# Designing an antibody Fv against the ribonuclease P protein

An arginine on a helix near the target's C-terminus stands out at this site, offering both a positive charge and a long flank to pack against. The target is the protein component of ribonuclease P from Gammaproteobacteria, an enzyme that processes precursor tRNA.

Target sequence: MLTPKNFSFVFDKAIPAVSNHITILARHNELETARLGITVPKKKVKNATDRNTIKRIIRESFRLRRHQLPNVDIIVIAKQGIGQLDNQEMVVQLEKLWRKLTNRCNQSAS

Starting Fv, the first lead: VH: EVQLLESGGGLEQPGGSLRLSCVVSGFDFPVFGENWVRQAPGKGLEWVAIIKFFLDMTYHADSVKGRFTISRDDSKNTLFLQMNNLRAEDTAVYYCTTFFLDPDKDLRSFWGQGTLVTVSS VL: DIVMTQSPLSLPVSPGEPASISCRSTQSLLDYGQLVVDWYLQKPGQSPQLLIYLTFLRGSGVPDRFSGSGSGTYFTLKISRVEAEDFGVYYCVQSFNGPYTFGQGTKLEIK

In silico complex, binder last:
């Protein structure tokens, strides 16, 4: 969903929401919807099937939450140890992070 | 835990060169880039340079542009500032600094203790 | 370069009193709906520490007695009740464009 230019845009001036295994970065866009990009580094998760499972969980979590999110471009970054979480643990961390992100994005809006 | 350790400061003559180093340890994913900030004796803070890894971009303050170069060795997690054609007004404590994201908290800045550069004849 | 001008340059305050520090920029710092001003505190003999980023957001571990606000070219840091550990020099900085630029500093000192 996000292009390389969109990743650079977010990285430049991001609002963060972080857990031990997941970093979420967001930046206000000029659209009427949230957009998602995902990075699961091979260095952090070596098995390709596991990387694809992690991406699928993140996309589904975003899809279910999207209409409650502010108008931001979002990058989700998998960190060391995420491959050791079961799917339910990952969903719980993501749900907490979406809430934290939303609060911070609303506080930063001019 | 995140730690930044500067080295390479010292006394130099005008027109001379120094190379500052900053070893970053702790987390290996600095999202917001790495910076050099200086503070002349009795004065305020001045941003000298920033390198943004994921953007492949560097920025330098106008006061040092063309004379100082920020760079990084990713394999050693080390930030550098090459300082050429030094002037008396470059005399300052030089800090390396970066931002890290604390788990379940928020953005936090980390600063080294600083390294003194003195430029005098 | 964008110039950041702080006011006042010295602010004597008794513990328990509120404090307000302002910062003005030579151009708008609004970037895609975000105001890109940060605030730092440097205590005597210490490295600076982040207080507020993106005008409104508190950094990690920063007490809620600190708050930031601003619009376009005018930015304010407020301390609702000054504590003993709050004395030092406060800096605003713009991160709209590199090179980033600091204000001159505001010394918060015991009245």
């Amino acid at each position: 969903m996000l292009t390389p230019k969109n990743f650079s845009f977010v990285f430049d001036k991001a609002i963060p929401a972080v857990s031990n295994h997941i970093t979420i970065l967001a930046r206000h866009n000029e659209l009427e919807t949230a957009r998602l990009g995902i990075t699961v580094p091979k260095k952090k998760v070596k098995n390709a099937t596991d990387r694809n499972t992690i991406k699928r969980i993140i996309r589904e979590s975003f899809r279910l939450r999207r209409h409650q999110l502010p108008n931001v471009d979002i990058i989700v970054i998998a960190k060391q140890g995420i491959g050791q979480l079961d799917n339910q643990e990952m969903v719980v961390q993501l749900e907490k992070l979406w809430r934290k992100l939303t609060n911070r994005c609303n506080q930063s809006a001019s | 835990e995140v730690q930044l350790l500067e080295s390479g400061g010292g006394l130099e003559q005008p027109g001379g060169s120094l190379r500052l180093s900053c070893v970053v340890s702790g987390f290996d994913f600095p999202v917001f880039g790495e910076n050099w900030v200086r503070q002349a004796p009795g004065k305020g803070l001045e941003w000298v340079a920033i390198i943004k890894f994921f953007l492949d971009m560097t920025y330098h303050a106008d006061s040092v542009k063309g004379r100082f170069t920020i760079s990084r060795d990713d394999s050693k997690n080390t930030l550098f500032l090459q300082m050429n054609n030094l002037r008396a007004e470059d005399t300052a404590v030089y800090y390396c600094t970066t931002f890290f994201l604390d788990p379940d908290k928020d953005l936090r800045s980390f600063w080294g203790q600083g390294t003194l550069v003195t430029v005098s004849s | 370069d964008i110039v950041m001008t702080q006011s006042p340059l010295s602010l004597p305050v008794s513990p328990g009193e509120p404090a307000s520090i302002s910062c003005r920029s030579t151009q708008s710092l609004l970037d895609y709906g975000q105001l890109v001003v940060d605030w730092y505190l440097q205590k005597p003999g210490q490295s600076p520490q982040l207080l507020i980023y993106l005008t409104f957001l508190r950094g990690s571990g920063v007490p809620d007695r600190f708050s930031g606000s601003g619009s376009g070219t005018y930015f304010t840091l407020k301390i609702s009740r000054v504590e003993a550990e709050d004395f030092g020099v406060y800096y605003c900085v713009q991160s709209f464009n590199g090179p980033y630029t600091f204000g001159q500093g505001t010394k918060l000192e015991i009245k």

All structures and binding outcomes here are computed predictions, not measurements. Numbering is sequential along each chain, not by an antibody scheme.

## Step 1: heavy-chain L55F/L101D

Is a colleague right to expect L55F/L101D to bind more poorly than the current lead? No, predicted binding is comparable, so the lead stands. Heavy-chain D101 trades leucine's packing on target P16 for salt bridges to K100 and R104 and a hydrogen bond to the V18 backbone. Heavy-chain F55 loses target S8, and the pose shifts. Gains and losses may cancel.

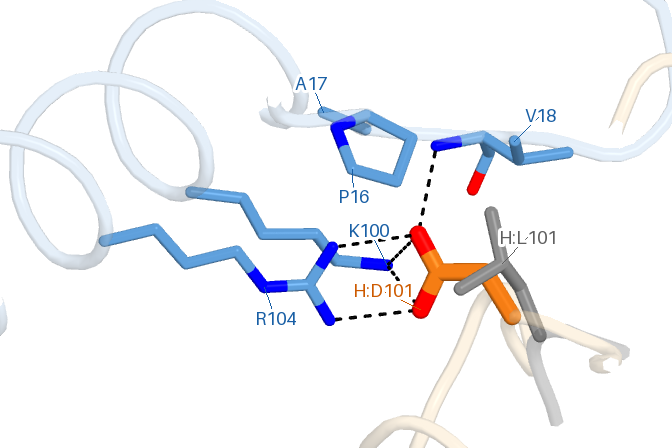
Heavy-chain L101D near target V18, K100 and R104, with the old side chain (gray) overlaid on the new pose, the new one orange and the target blue. Dashes in these pictures mark polar contacts in a single prediction; a bond that most other predictions lack is treated as absent in the text.

## Step 2: light-chain L57F

Good or bad for predicted binding: L57F? Good, and it becomes the current lead. This CDR-L2 position keeps target I15, R104 and S108 while releasing Q107. A flat ring may suit the surface formed by isoleucine and arginine's flank better than leucine does.

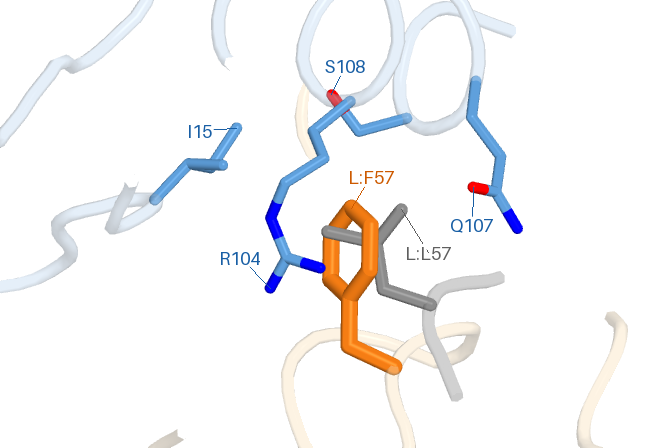
Light-chain L57F beside target I15, R104, Q107 and S108.

## Step 3: heavy-chain F54A/D104Q/D106Q

Is F54A/D104Q/D106Q predicted to improve on the current lead? No, it is a large setback, with no reliable pose. In the lead, heavy-chain F54 rests on target S8 and F11, heavy-chain D104 hydrogen-bonds to target N20, and heavy-chain D106 pairs with target R104. A ring and two charges vanish together, so none can be singled out.

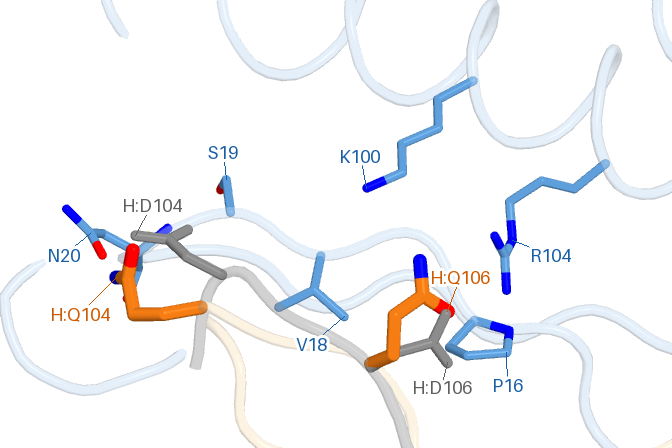
Heavy-chain D104Q/D106Q overlaid on the earlier pose, near target N20, K100 and R104.

## Step 4: light-chain G33R/G98N

What net effect on binding is predicted for G33R/G98N? Essentially none, and neither is kept. Where glycine only grazed the target, light-chain R33 lies against target H28 and A109. Light-chain position 98 makes no lasting contact either way.

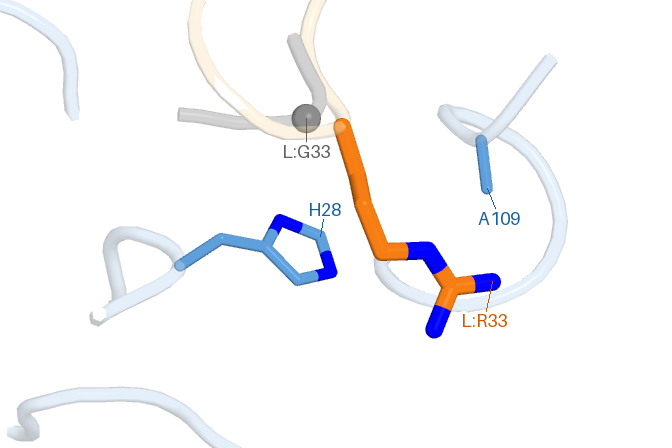
Light-chain G33R beside target H28 and A109.

## Step 5: heavy-chain F32W/P103Y, light-chain Y32D

Is this variant predicted to bind less well than the current lead? Yes, less well. Heavy-chain W32 leaves target L25 for F11, D12 and K13, while heavy-chain Y103 finds no partner. Light-chain Y32 had packed on target F9 and E30; aspartate loses that packing and puts a negative charge near E30, a plausible source of repulsion.

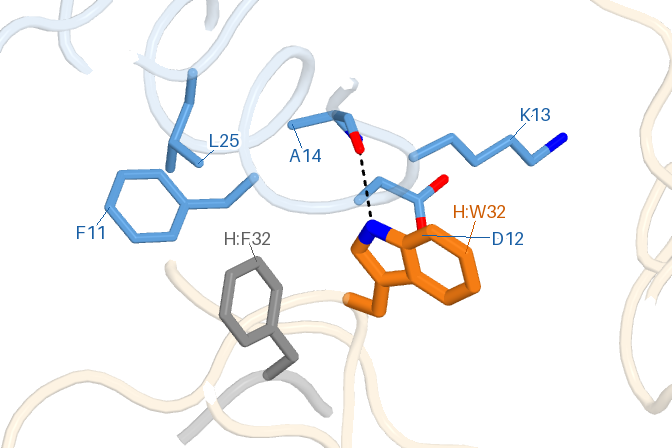
Heavy-chain F32W among target F11, D12, K13 and L25.

## Step 6: heavy-chain F29Y, light-chain G33Y

What do these replacements mean for target engagement? Probably weaker engagement. Light-chain Y33 reaches target H28, but heavy-chain Y29 loses the hold phenylalanine had on target F11 and I77. A hydroxyl may be unwelcome on that greasy patch, though the replacements are not separated.

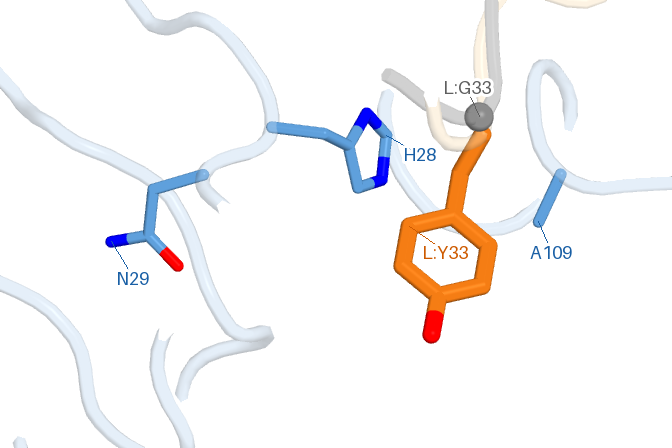
Light-chain G33Y beside target H28, N29 and A109.

## Step 7: light-chain G33R

Would one be right to expect G33R alone to bind more poorly? No, predicted binding is comparable, and the lead stays. The arginine again settles on target H28 and A109, so added contact need not bring added benefit.

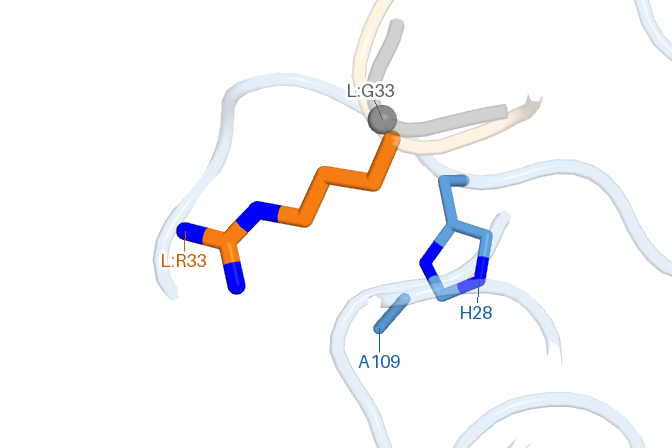
Light-chain G33R with target H28 and A109.

## Step 8: heavy-chain D104L, light-chain Y32F/Q34D

Are these replacements good or bad for predicted binding? Very bad: no dependable pose emerges. Leucine cannot reproduce heavy-chain D104's side-chain hydrogen bonding at target N20. Light-chain Q34, which bonded to the backbone of target K13 and H28, becomes shorter and charged, and light-chain Y32 loses its hydroxyl near target E30. Any of these could contribute.

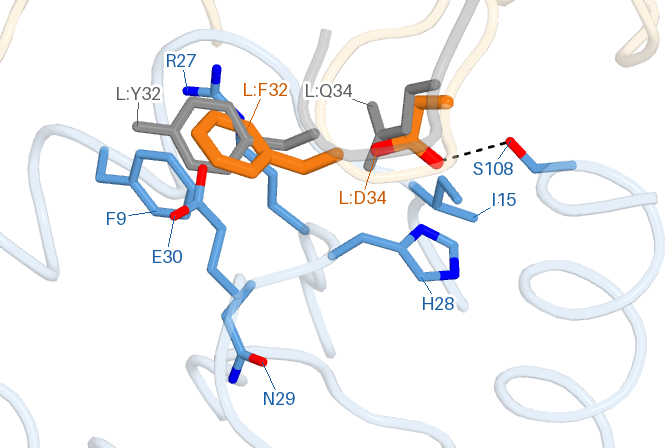
Light-chain Y32F/Q34D near target F9, I15, H28 and E30.

## Step 9: heavy-chain L101P, light-chain G98N/P99T

Is this combination predicted to improve on the current lead? Yes, and all three replacements carry forward. Heavy-chain position 101 moves from target P16 and V18 to T23, while heavy-chain P103 gains target V18 and S19, and heavy-chain D106 gains target P16. Proline may stiffen CDR-H3 in a shape that fits this strand. Light-chain N98 only brushes target D12 and K13, and light-chain T99 stays clear, but indirect contributions remain possible.

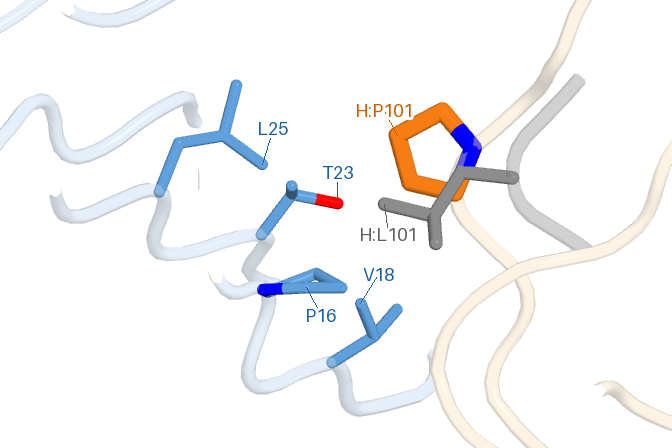
Heavy-chain L101P near target P16, V18, T23 and L25.

## Step 10: light-chain F56S

What is the predicted net effect of F56S? A net loss in binding. Phenylalanine covers target Q107 and S108, whereas serine offers only a hydrogen bond to Q107. That bond apparently cannot repay the lost ring.

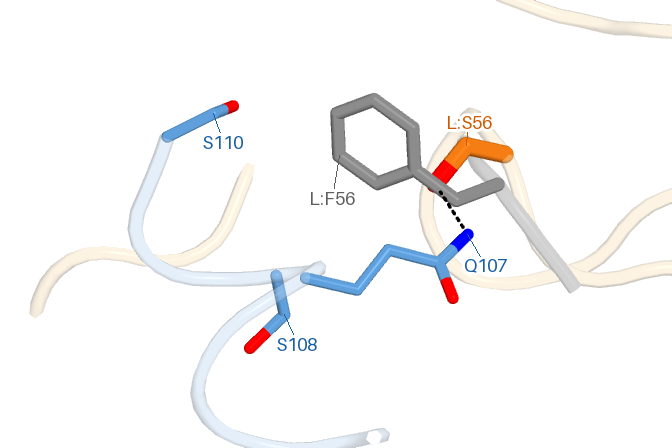
Light-chain F56S beside target Q107, S108 and S110.

## Step 11: heavy-chain M57K/T58K

Is M57K/T58K expected to bind less well than the current lead? No, it is predicted to bind better and becomes the lead. Neither original residue engaged the target steadily. Heavy-chain K57 now hydrogen-bonds to target S8 and forms a salt bridge with D12. Heavy-chain K52 switches from that acid's side chain to its backbone and no longer crowds the like charge of target K13. Heavy-chain K58 remains unengaged, making K57 the likelier contributor, though it is not tested alone.

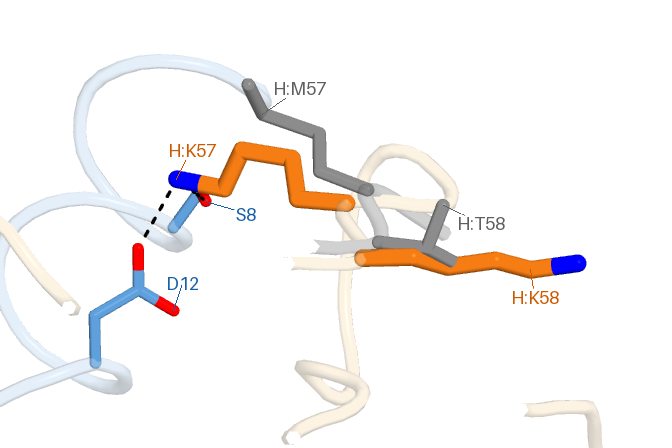
Heavy-chain M57K/T58K near target S8 and D12.

## Step 12: light-chain F96V

What follows from F96V for target engagement? Probably weaker engagement. The ring scarcely meets target K13 and valine makes no stable contact, so direct contacts explain little. However, heavy-chain K57 loses target S8 and D12, suggesting that the ring supports neighboring loops.

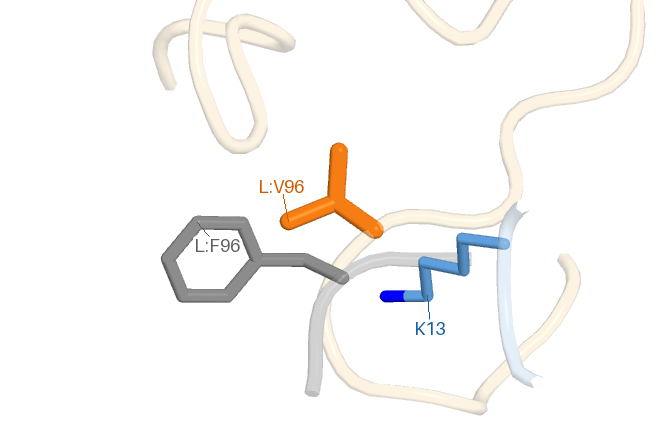
Light-chain F96V near target K13.

## Step 13: heavy-chain F29L/P103T

Is a colleague right to expect poorer binding from F29L/P103T? Yes, predicted binding is far poorer. Heavy-chain L29 loses target I77. Heavy-chain T103 exchanges packing on target V18 and S19 for a backbone hydrogen bond to K79, and heavy-chain D106 slips from target P16 and the V18 backbone. Removing the proline may loosen CDR-H3.

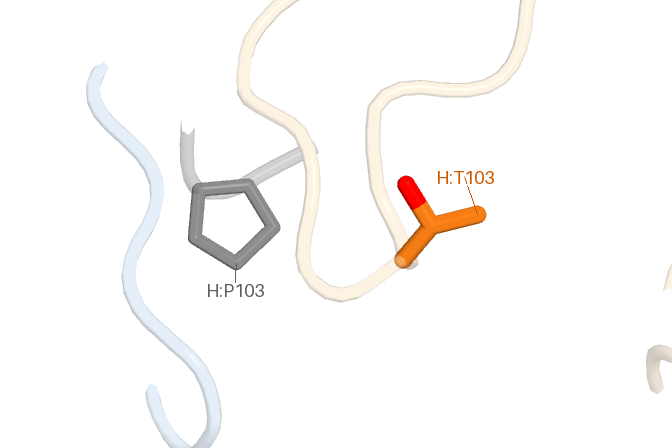
Heavy-chain P103T, with the old binder overlaid on the new pose and no target residue near enough to draw.

## Step 14: light-chain L30Y/G33R/F56S

Good or bad for predicted binding: L30Y/G33R/F56S? Bad. Light-chain Y30 gains packing and a hydrogen bond at target S110, and light-chain R33 meets target H28, but light-chain S56 keeps only faint contact with target Q107. Since F56S is unfavorable alone, the new contacts probably fail to make up for it.

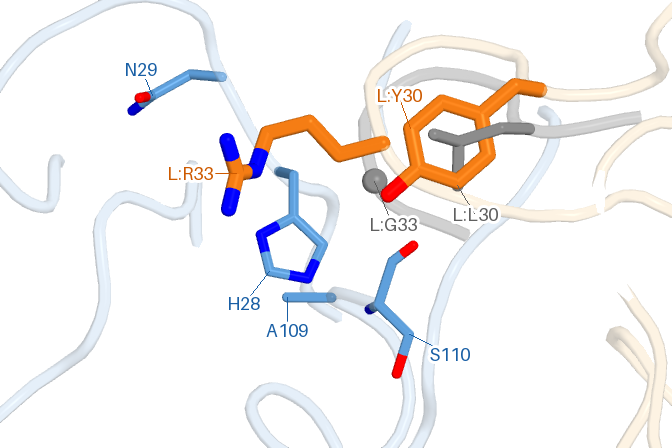
Light-chain L30Y/G33R near target H28, A109 and S110.

## Step 15: heavy-chain F32L/P103K/D106T

Is F32L/P103K/D106T predicted to be an improvement? No, it falls far behind. Heavy-chain F32 lay along target D12, K13 and A14, with a backbone hydrogen bond to F11; leucine merely packs on F11. Heavy-chain K103 loses target V18 and S19. Heavy-chain T106 forfeits salt bridges to target K100 and R104 and the bond to V18's backbone. Removing an acid and adding a base likely suits this positive surface poorly.

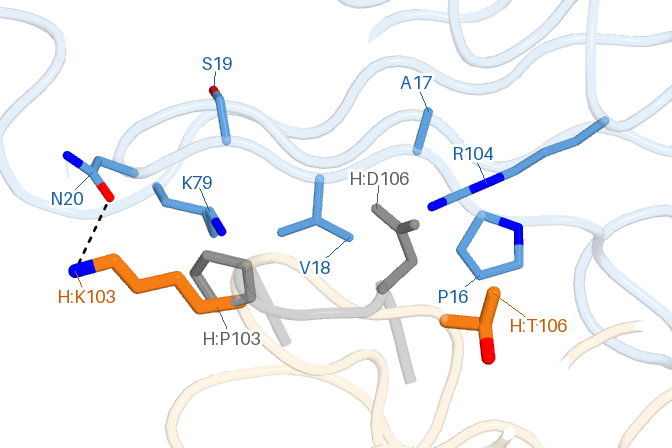
Heavy-chain P103K/D106T near target P16, V18, S19 and R104.

## Step 16: light-chain Y53G

What net effect is predicted for Y53G? A large loss in binding. This framework tyrosine packs on target P16 and hydrogen-bonds to R104, and glycine does neither. Heavy-chain contacts with target S8 and F11 also drop away, suggesting that the tyrosine helps seat the whole Fv.

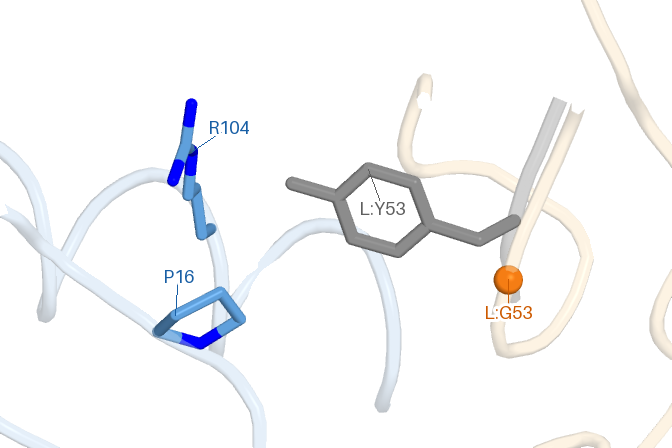
Light-chain Y53G beside target P16 and R104.

## The resulting design

The best design carries heavy-chain M57K/T58K/L101P and light-chain L57F/G98N/P99T. It is predicted to bind far better than the start, with a confidently modelled interface.

Final Fv: VH: EVQLLESGGGLEQPGGSLRLSCVVSGFDFPVFGENWVRQAPGKGLEWVAIIKFFLDKKYHADSVKGRFTISRDDSKNTLFLQMNNLRAEDTAVYYCTTFFPDPDKDLRSFWGQGTLVTVSS VL: DIVMTQSPLSLPVSPGEPASISCRSTQSLLDYGQLVVDWYLQKPGQSPQLLIYLTFFRGSGVPDRFSGSGSGTYFTLKISRVEAEDFGVYYCVQSFNNTYTFGQGTKLEIK

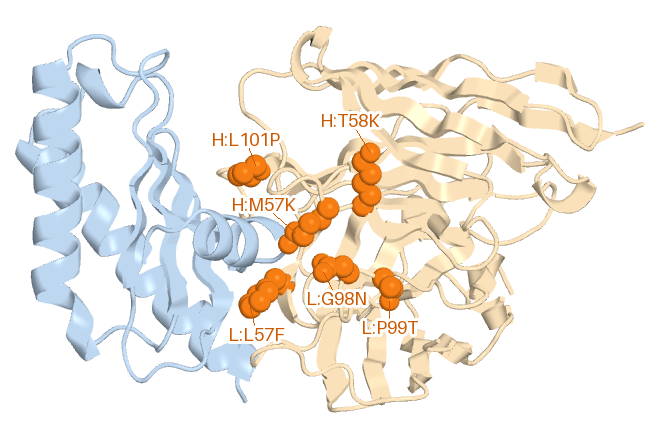
The final complex, with the target pale blue, the binder pale orange and replaced side chains as orange spheres.

## What this target wants

The predictions favor aromatic side chains around the target's C-terminal helix: light-chain Y53 at target P16 and R104, light-chain F56 at target Q107 and S108, and light-chain F57 at target R104 and S108. Light-chain F96 also matters, apparently indirectly.

Evidence from combined replacements is less certain. It favors complementary charges, with heavy-chain D106 facing target K100 and R104 and heavy-chain K57 facing target D12. It also favors heavy-chain prolines 101 and 103 by target V18, and heavy-chain phenylalanines 29, 32 and 54 around target I77 and F11.

The models argue against shrinking these rings, placing an acid beside target E30, or removing the CDR-H3 aspartates. Extra contact from light-chain position 33 brings no predicted gain.